# Fitting a nanobody to NmtR

The surface this nanobody covers on NmtR, a bacterial transcriptional regulator, runs from a glycine-rich loop near the N-terminus, across parts of neighboring helices, to a strand ending in two arginines. It offers a mix of backbone, hydrophobic side chains and charges.

Target sequence: MATEPGTQGGCAGLLKILADETRLAVVRQLMDGPKHVGDINASLELEQSLLSHHLKVLREAGLVLSRRDGKAVLYSLAPEYRSSLPGEAIDLGCCLISFDDITG

Starting nanobody: DVQLVESGGGLVQAGGSLGLSCAASGTIHFITKMGWYRQAPGKQREMVATSNVYGFKRYADSAKGRFTISRDNAKNTVYLQMNSLKPEDTAVYYCNYLLLQPDGDSVEYWGQGTQVTVSS

The predicted pose of the binder on its target:
């Protein structure tokens, strides 16, 4: 059966996408709201084609959305993954990923 | 362009069941998510169920255990089986597809909506 734990599917697929230092950093930035590509790259300082690759992976996974905003493209965290809890967290439905120290 | 065709709505008594379907046609590059949303009179539209590109399904708390989302990727069709219906399930139900265009833009498409009315 194709539903065994640890196989490629569902929640595991999303976790694999997030198990990349660059993609995780992109998603964390988008928790503060939508950002243009240049703003995302301000702290990452990646070559443009490499950042574009990571954004494509995130878009195809449905973790981020992109939309034309005038002359630029805005990226945003897909709203179903935003946590209602205070702090920096992603709600995957199957699990919650928190980046903040809860004591903060 | 993409067109969504919904079917299956109607009037049903409390405790009953309905099956909704929504087929997408037209030029489709890449579907990242299919889903069902609903809007009751005087309320905000809310998610009912979604299925992403990896087959992971999410349900609103109000739908868990009673509703089942499924999809047929070959037909670009998403289904919602609704069992044990309650009067509070009365709403217009919309299918929603999230697509990527070849240029990388995310685009949402919505169906016209189908009325589901659950009488007590």
């Amino acid at each position: 059966m194709a539903t065994e734990p640890g196989t490629q599917g569902g929640c595991a697929g999303l976790l694999k996408i997030l198990a990349d230092e660059t993609r995780l950093a992109v998603v964390r930035q988008l928790m503060d709201g939508p950002k243009h590509v240049g703003d995302i790259n301000a702290s990452l300082e990646l070559e443009q084609s490499l950042l574009s690759h990571h954004l494509k992976v995130l878009r195809e996974a449905g973790l981020v959305l992109s939309r034309r905003d005038g002359k630029a493209v805005l990226y945003s965290l897909a709203p179903e993954y935003r946590s209602s809890l205070p702090g920096e967290a992603i709600d995957l439905g199957c699990c919650l990923i928190s980046f903040d120290d809860i004591t903060g | 362009d993409v067109q969504l065709v919904e079917s299956g709505g109607g009037l049903v008594q409390a405790g009953g069941s309905l099956g909704l379907s929504c087929a997408a046609s037209g030029t489709i590059h890449f579907i990242t998510k299919m889903g069902w949303y609903r809007q009751a009179p005087g309320k905000q539209r809310e998610m009912v169920a979604t299925s992403n590109v990896y087959g992971f399904k999410r349900y609103a708390d109000s739908a868990k255990g009673r509703f089942t989302i499924s999809r047929d990727n070959a037909k670009n069709t998403v289904y919602l089986q609704m069992n044990s219906l309650k009067p509070e399930d009365t709403a217009v139900y919309y299918c929603n597809y999230l697509l990527l265009q070849p240029d990388g833009d995310s685009v949402e498409y919505w169906g016209q909506g189908t009325q589901v009315t659950v009488s007590s």

All structures and binding outcomes here are computational predictions, and none has been measured. Each round mutates the reference, meaning the best design so far. Residues are numbered sequentially along each chain, without an antibody numbering scheme.

## Round 1: K57Y

Lys57 sits in the binder's CDR2, and its contacts are unknown because the starting design cannot be placed reliably on the target. With tyrosine there, computed binding goes up, and the variant becomes the reference.

Tyr57 lies against the target's Thr3 and hydrogen-bonds to its backbone. A ring may give this loop a firmer surface to rest on than a flexible lysine does.

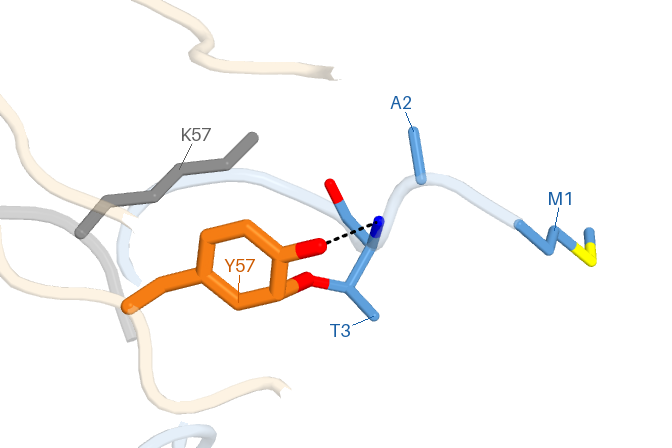
K57Y beside target Met1, Ala2 and Thr3, with the old side chain gray, the new one orange and the target's residues blue. Only one of the repeated predictions is pictured each time, with dashes for its possible hydrogen bonds; the text counts only contacts that most of the models share.

## Round 2: L100V and D105V

In CDR3, Leu100 rests on the target's Arg59, while Asp105 contacts target Arg67 and Arg68 and hydrogen-bonds to the latter's backbone. The double mutant ranks better and is carried forward.

The pose shifts. Val100 keeps the Arg59 contact, and Val105 only grazes target residues 66 to 68. The backbones of binder Gly104 and Ser106 gain hydrogen bonds to target Arg59 and Ser66, respectively. A better seating of CDR3 may be the gain, though neither valine can be credited alone.

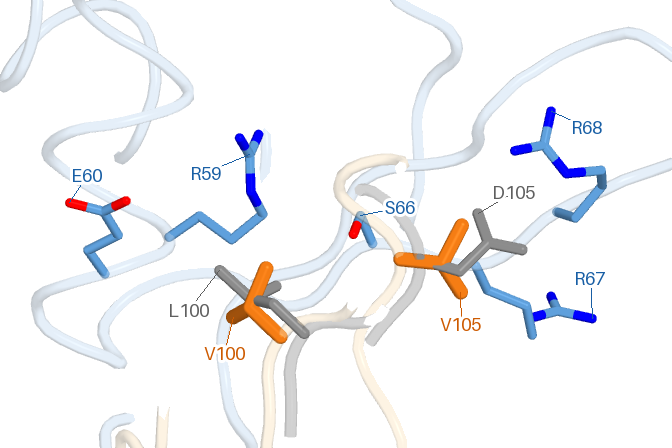
L100V and D105V with target Arg59, Glu60, Ser66, Arg67 and Arg68.

## Round 3: T32W

Thr32, in CDR1, sits against the target's Glu60. Tryptophan is predicted to weaken binding sharply, so the reference stands.

The model no longer settles on a pose. The large indole probably finds no room at the end of this target helix.

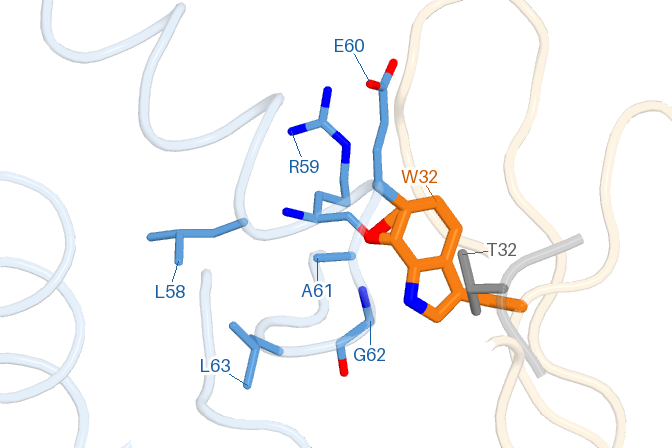
T32W near target residues Leu58 to Leu63.

## Round 4: T32V

The same threonine beside target Glu60 now becomes valine. This variant outperforms in silico and takes over as the reference.

Val32 brushes target Arg59 through Gly62. Elsewhere, binder Val53 loses its packing on target Ala61, and binder Arg58 its hydrogen bond to the target's Asp91 backbone. These contacts do not explain the gain, but swapping a hydroxyl for a methyl may suit a tight, partly buried spot.

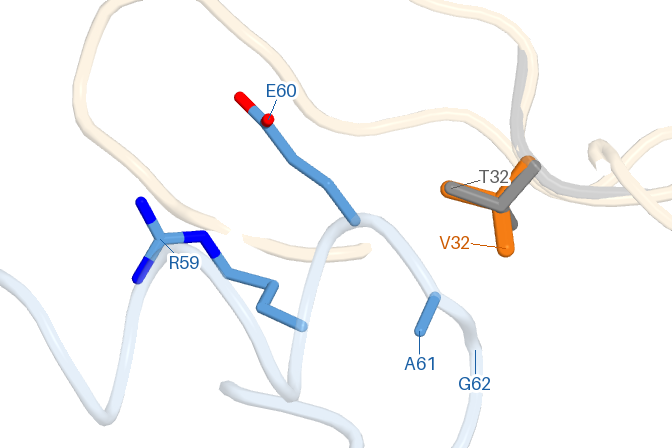
T32V with target Arg59, Glu60, Ala61 and Gly62.

## Round 5: V32Q

Glutamine replaces Val32, which lightly contacts target Arg59 through Gly62. The calculation strongly disfavors it, and valine stays.

No dependable pose emerges. Taken with the tryptophan result, this suggests that position 32 needs a compact side chain.

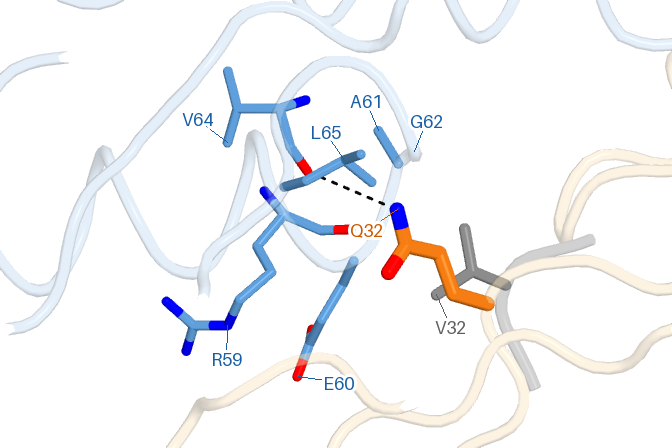
V32Q with target Arg59 to Gly62, Val64 and Leu65.

## Round 6: V53I

Val53, in CDR2, skims the target's Glu60 and Ala61. Isoleucine leaves computed binding about level and is not kept.

Ile53 just reaches Glu60, so the extra carbon seems to find little to pack against.

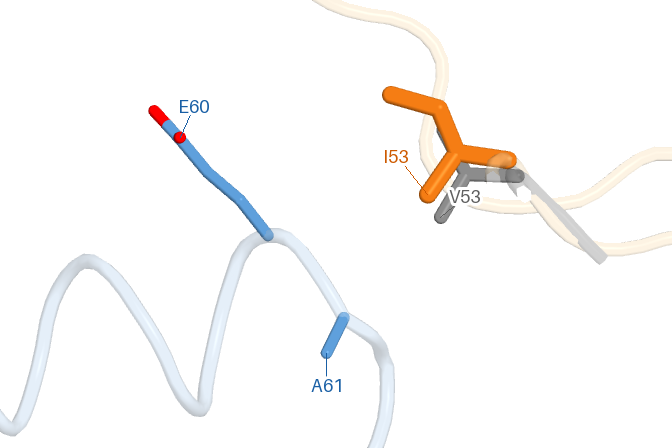
V53I next to target Glu60 and Ala61.

## Round 7: F30R and V53I

Phe30, in CDR1, leans on target Glu60, and Val53 sits at the fringe of Glu60 and Ala61. The pair underperforms in silico and is dropped.

Arg30 packs against Glu60 without forming a salt bridge. Ile53 remains peripheral, and binder Arg58 regains its bond to the target's Asp91 backbone. Since V53I alone was neutral, F30R is the likely cause: a nearby opposite charge need not make up for a lost ring.

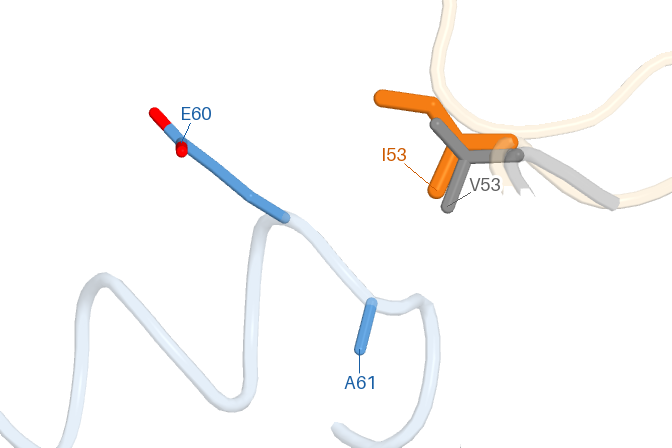
V53I, one of this round's mutations, with target Glu60 and Ala61.

## Round 8: F56S

Phe56, in CDR2, covers the target's Gly10, Gly93 and Cys94. The serine variant ranks about the same, and the reference is unchanged.

Ser56 only grazes target Gly10 and Cys11, and binder Arg58 loses a hydrogen bond to the target's Leu92 backbone. These contacts apparently add little in this design.

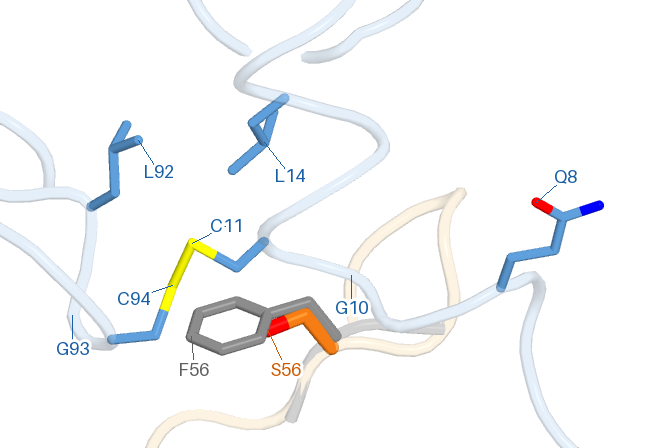
F56S with target Gln8, Gly10, Cys11, Leu14 and Leu92 to Cys94.

## Round 9: L98I

Leu98, in CDR3, meets Leu65 on the target's strand. With isoleucine, computed binding goes down, so leucine remains.

Ile98 still contacts Leu65. Binder Val32 and Val53 gain packing on target Gly62 and Ala61, respectively, and binder Arg58 trades its bond to target Leu92 for a salt bridge with Asp91. The contacts give no clear reason for the decline, though branching nearer the backbone may fit less well.

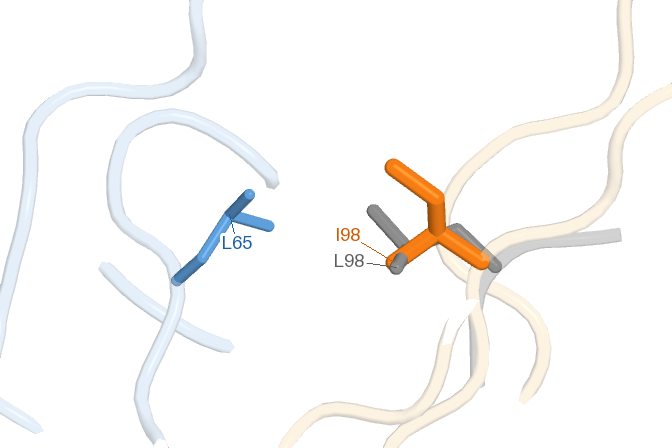
L98I against target Leu65.

## Round 10: Y54L, P102D and E108F

Tyr54, in CDR2, spreads over target Gly10, Gly13, Leu14, Ile17 and Ala61. Pro102 and Glu108, in CDR3, have no lasting target contacts. Together the mutations are predicted to strengthen binding, and all three enter the reference.

Leu54 covers a smaller patch of Gly13, Leu14 and Ala61. Asp102 makes no steady contact, while Phe108 reaches target Leu65. Binder Phe56 leaves target Gly93 and Cys94. New hydrophobic cover on Leu65 and a neater fit at position 54 are both plausible reasons, and this round cannot separate them.

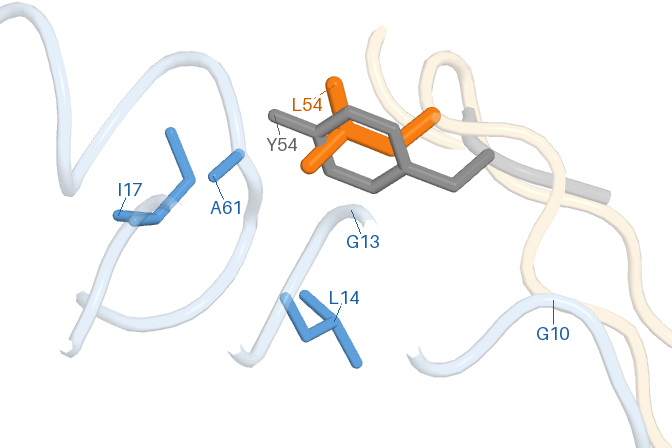
Y54L with target Gly10, Gly13, Leu14, Ile17 and Ala61.

## Round 11: F56Y, G104I and S106R

Binder Phe56 now lies on target Gln8, Gly10, Cys11 and Leu14. The Gly104 backbone hydrogen-bonds to target Arg59 and Ser66. Ser106 contacts target Leu65 and bonds to Ser66 through both backbone and side chain. The triple mutant ranks far worse and is discarded.

Its placement becomes uncertain. Bulky residues at 104 and 106 could disrupt the close approach to the strand, though the added hydroxyl at 56 may also contribute.

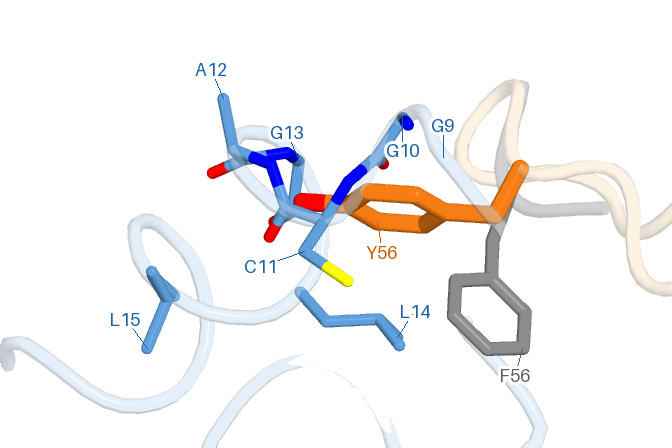
F56Y, laid onto the reference pose, with target residues Gly9 to Leu15.

## Round 12: L54S and F56T

Leu54 contacts target Gly13, Leu14 and Ala61, and Phe56 shares Leu14 while reaching Gln8, Gly10 and Cys11. Computed binding falls steeply with the two mutations, and neither is kept.

The prediction gives no reliable pose. Two small polar residues probably leave Leu14 without a hydrophobic partner. Serine was tolerated at 56 earlier, but Tyr54 was then present to cover this patch.

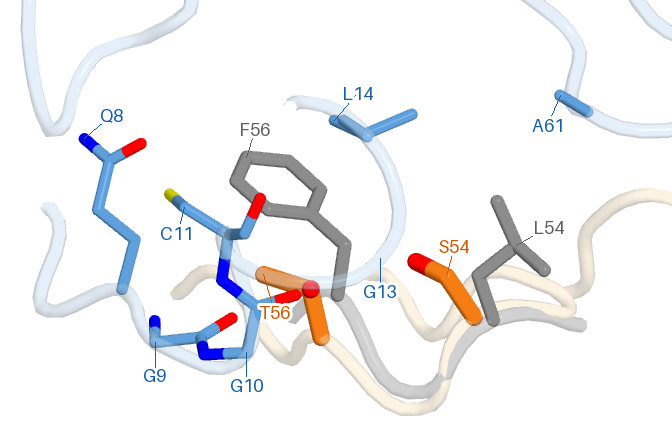
L54S and F56T, laid onto the reference pose, with target Gln8 to Cys11, Gly13, Leu14 and Ala61.

## Round 13: F30L

Phe30, resting on target Glu60, becomes leucine. The calculation disfavors the change, so phenylalanine stays.

Leu30 keeps that contact, while binder Phe56 picks up target Gly93 and Cys94, and Tyr57 reaches target Pro5. The added contacts do not account for the decline. With arginine also ranking lower, position 30 seems to prefer a flat aromatic face.

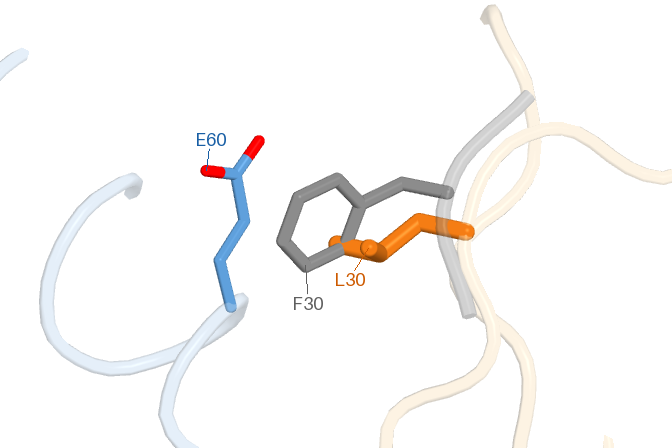
F30L beside target Glu60.

## Round 14: V53I

In the current reference, Val53 makes only glancing contact with target Glu60. Isoleucine makes no appreciable difference in silico, and valine is retained.

Ile53 touches Glu60 just as lightly, consistent with a position on the rim of the interface.

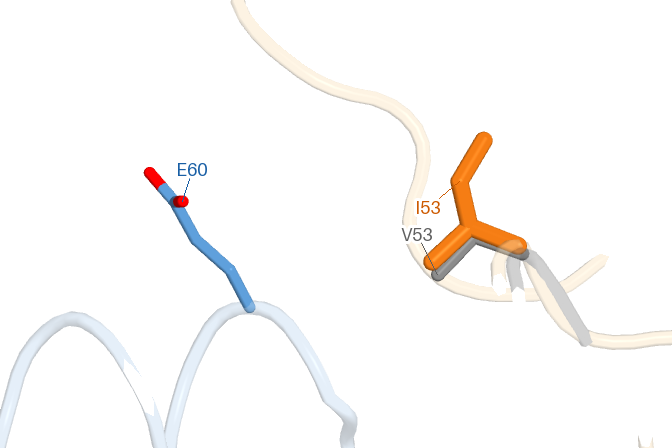
V53I beside target Glu60.

## Round 15: Y59K, S106A and F108Q

The binder's Tyr59, in CDR2, rests on target Thr7. Ser106 hydrogen-bonds to target Ser66 and, like Phe108, contacts Leu65. This combination is predicted to weaken binding greatly and is set aside.

The model cannot place the variant with confidence. Two rings and a hydrogen-bonding hydroxyl disappear at once, so the loss cannot be assigned to any one of them.

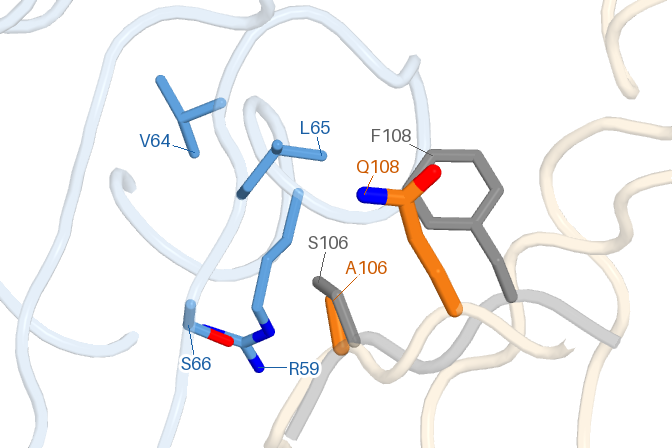
S106A and F108Q with target Arg59, Val64, Leu65 and Ser66.

## Round 16: Y57T and V105E

Tyr57 now runs along target Thr7, Gln8 and Gly9, pairing backbone to backbone with Gly9. Val105 skims target Ser66 through Arg68. The variant ranks worse, and the reference holds.

Thr57 contacts target Thr3 and bonds to the Thr7 backbone, without the Gly9 pairing. Glu105 packs against target Arg67 but forms no salt bridge, and binder Ser106 loses a hydrogen bond to Ser66. Either disturbance could be responsible.

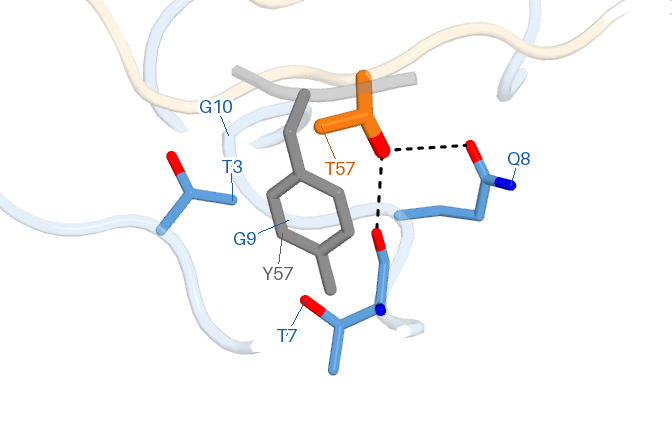
Y57T with target Thr3 and Thr7 to Gly10.

## Round 17: V105P

Proline replaces Val105, which has only light contact with target Ser66, Arg67 and Arg68. The variant underperforms by a wide margin in silico and is not adopted.

Pro105 still grazes Ser66 and Arg67, but its neighbors suffer. Binder Asp103 loses a salt bridge with target Arg68, and Gly104 loses its backbone bonds to Arg59 and Ser66. Proline's constrained backbone probably bends CDR3 away from the shape those bonds require.

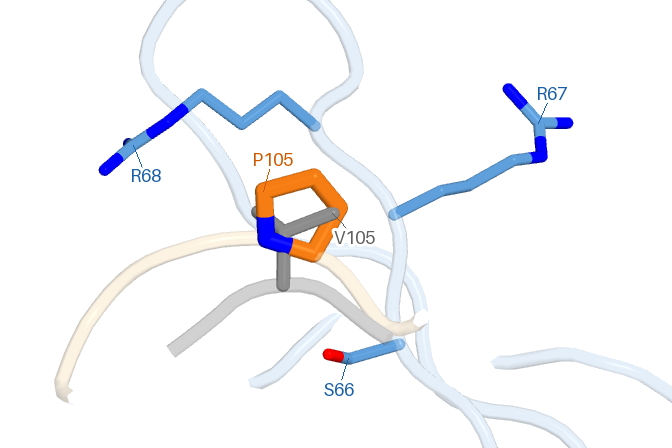
V105P with target Ser66, Arg67 and Arg68.

## What NmtR wants from a binder

The best design is the reference from round 10, carrying T32V, Y54L, K57Y, L100V, P102D, D105V and E108F. It ranks far better than the start, and its interface is predicted with confidence.

Final nanobody: DVQLVESGGGLVQAGGSLGLSCAASGTIHFIVKMGWYRQAPGKQREMVATSNVLGFYRYADSAKGRFTISRDNAKNTVYLQMNSLKPEDTAVYYCNYLLVQDDGVSVFYWGQGTQVTVSS

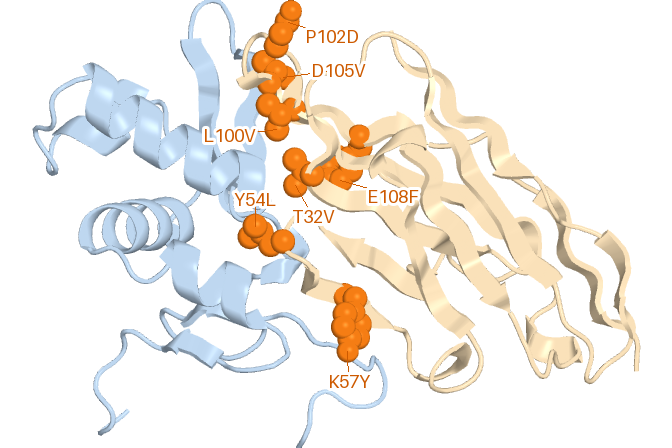
The final complex, with the target pale blue, the binder pale orange and side chains that differ from the start as orange spheres.

Along the target's strand, the predictions favor a CDR3 that comes close enough for backbone hydrogen bonds. Binder Gly104 and Ser106 engage target Ser66, Leu98 and Phe108 cover Leu65, Val100 rests on Arg59, and Asp103 pairs with Arg68.

At the target's N-terminal loop and helix, they favor hydrophobic and aromatic cover: binder Leu54 and Phe56 over Leu14, with Tyr57 and Tyr59 along the loop. Beside target Glu60, they favor a ring at position 30 and a compact valine at 32, while 53 accepts valine or isoleucine. Binder Lys33 also forms a salt bridge with target Glu80, though no mutation tests its value.

The calculations argue against long or bulky side chains at 32, isoleucine at 98, proline at 105, and making both 54 and 56 small and polar. Combinations that alter Ser106 also rank poorly, as do those placing an arginine at 30 or a glutamate at 105, despite the opposite charges nearby.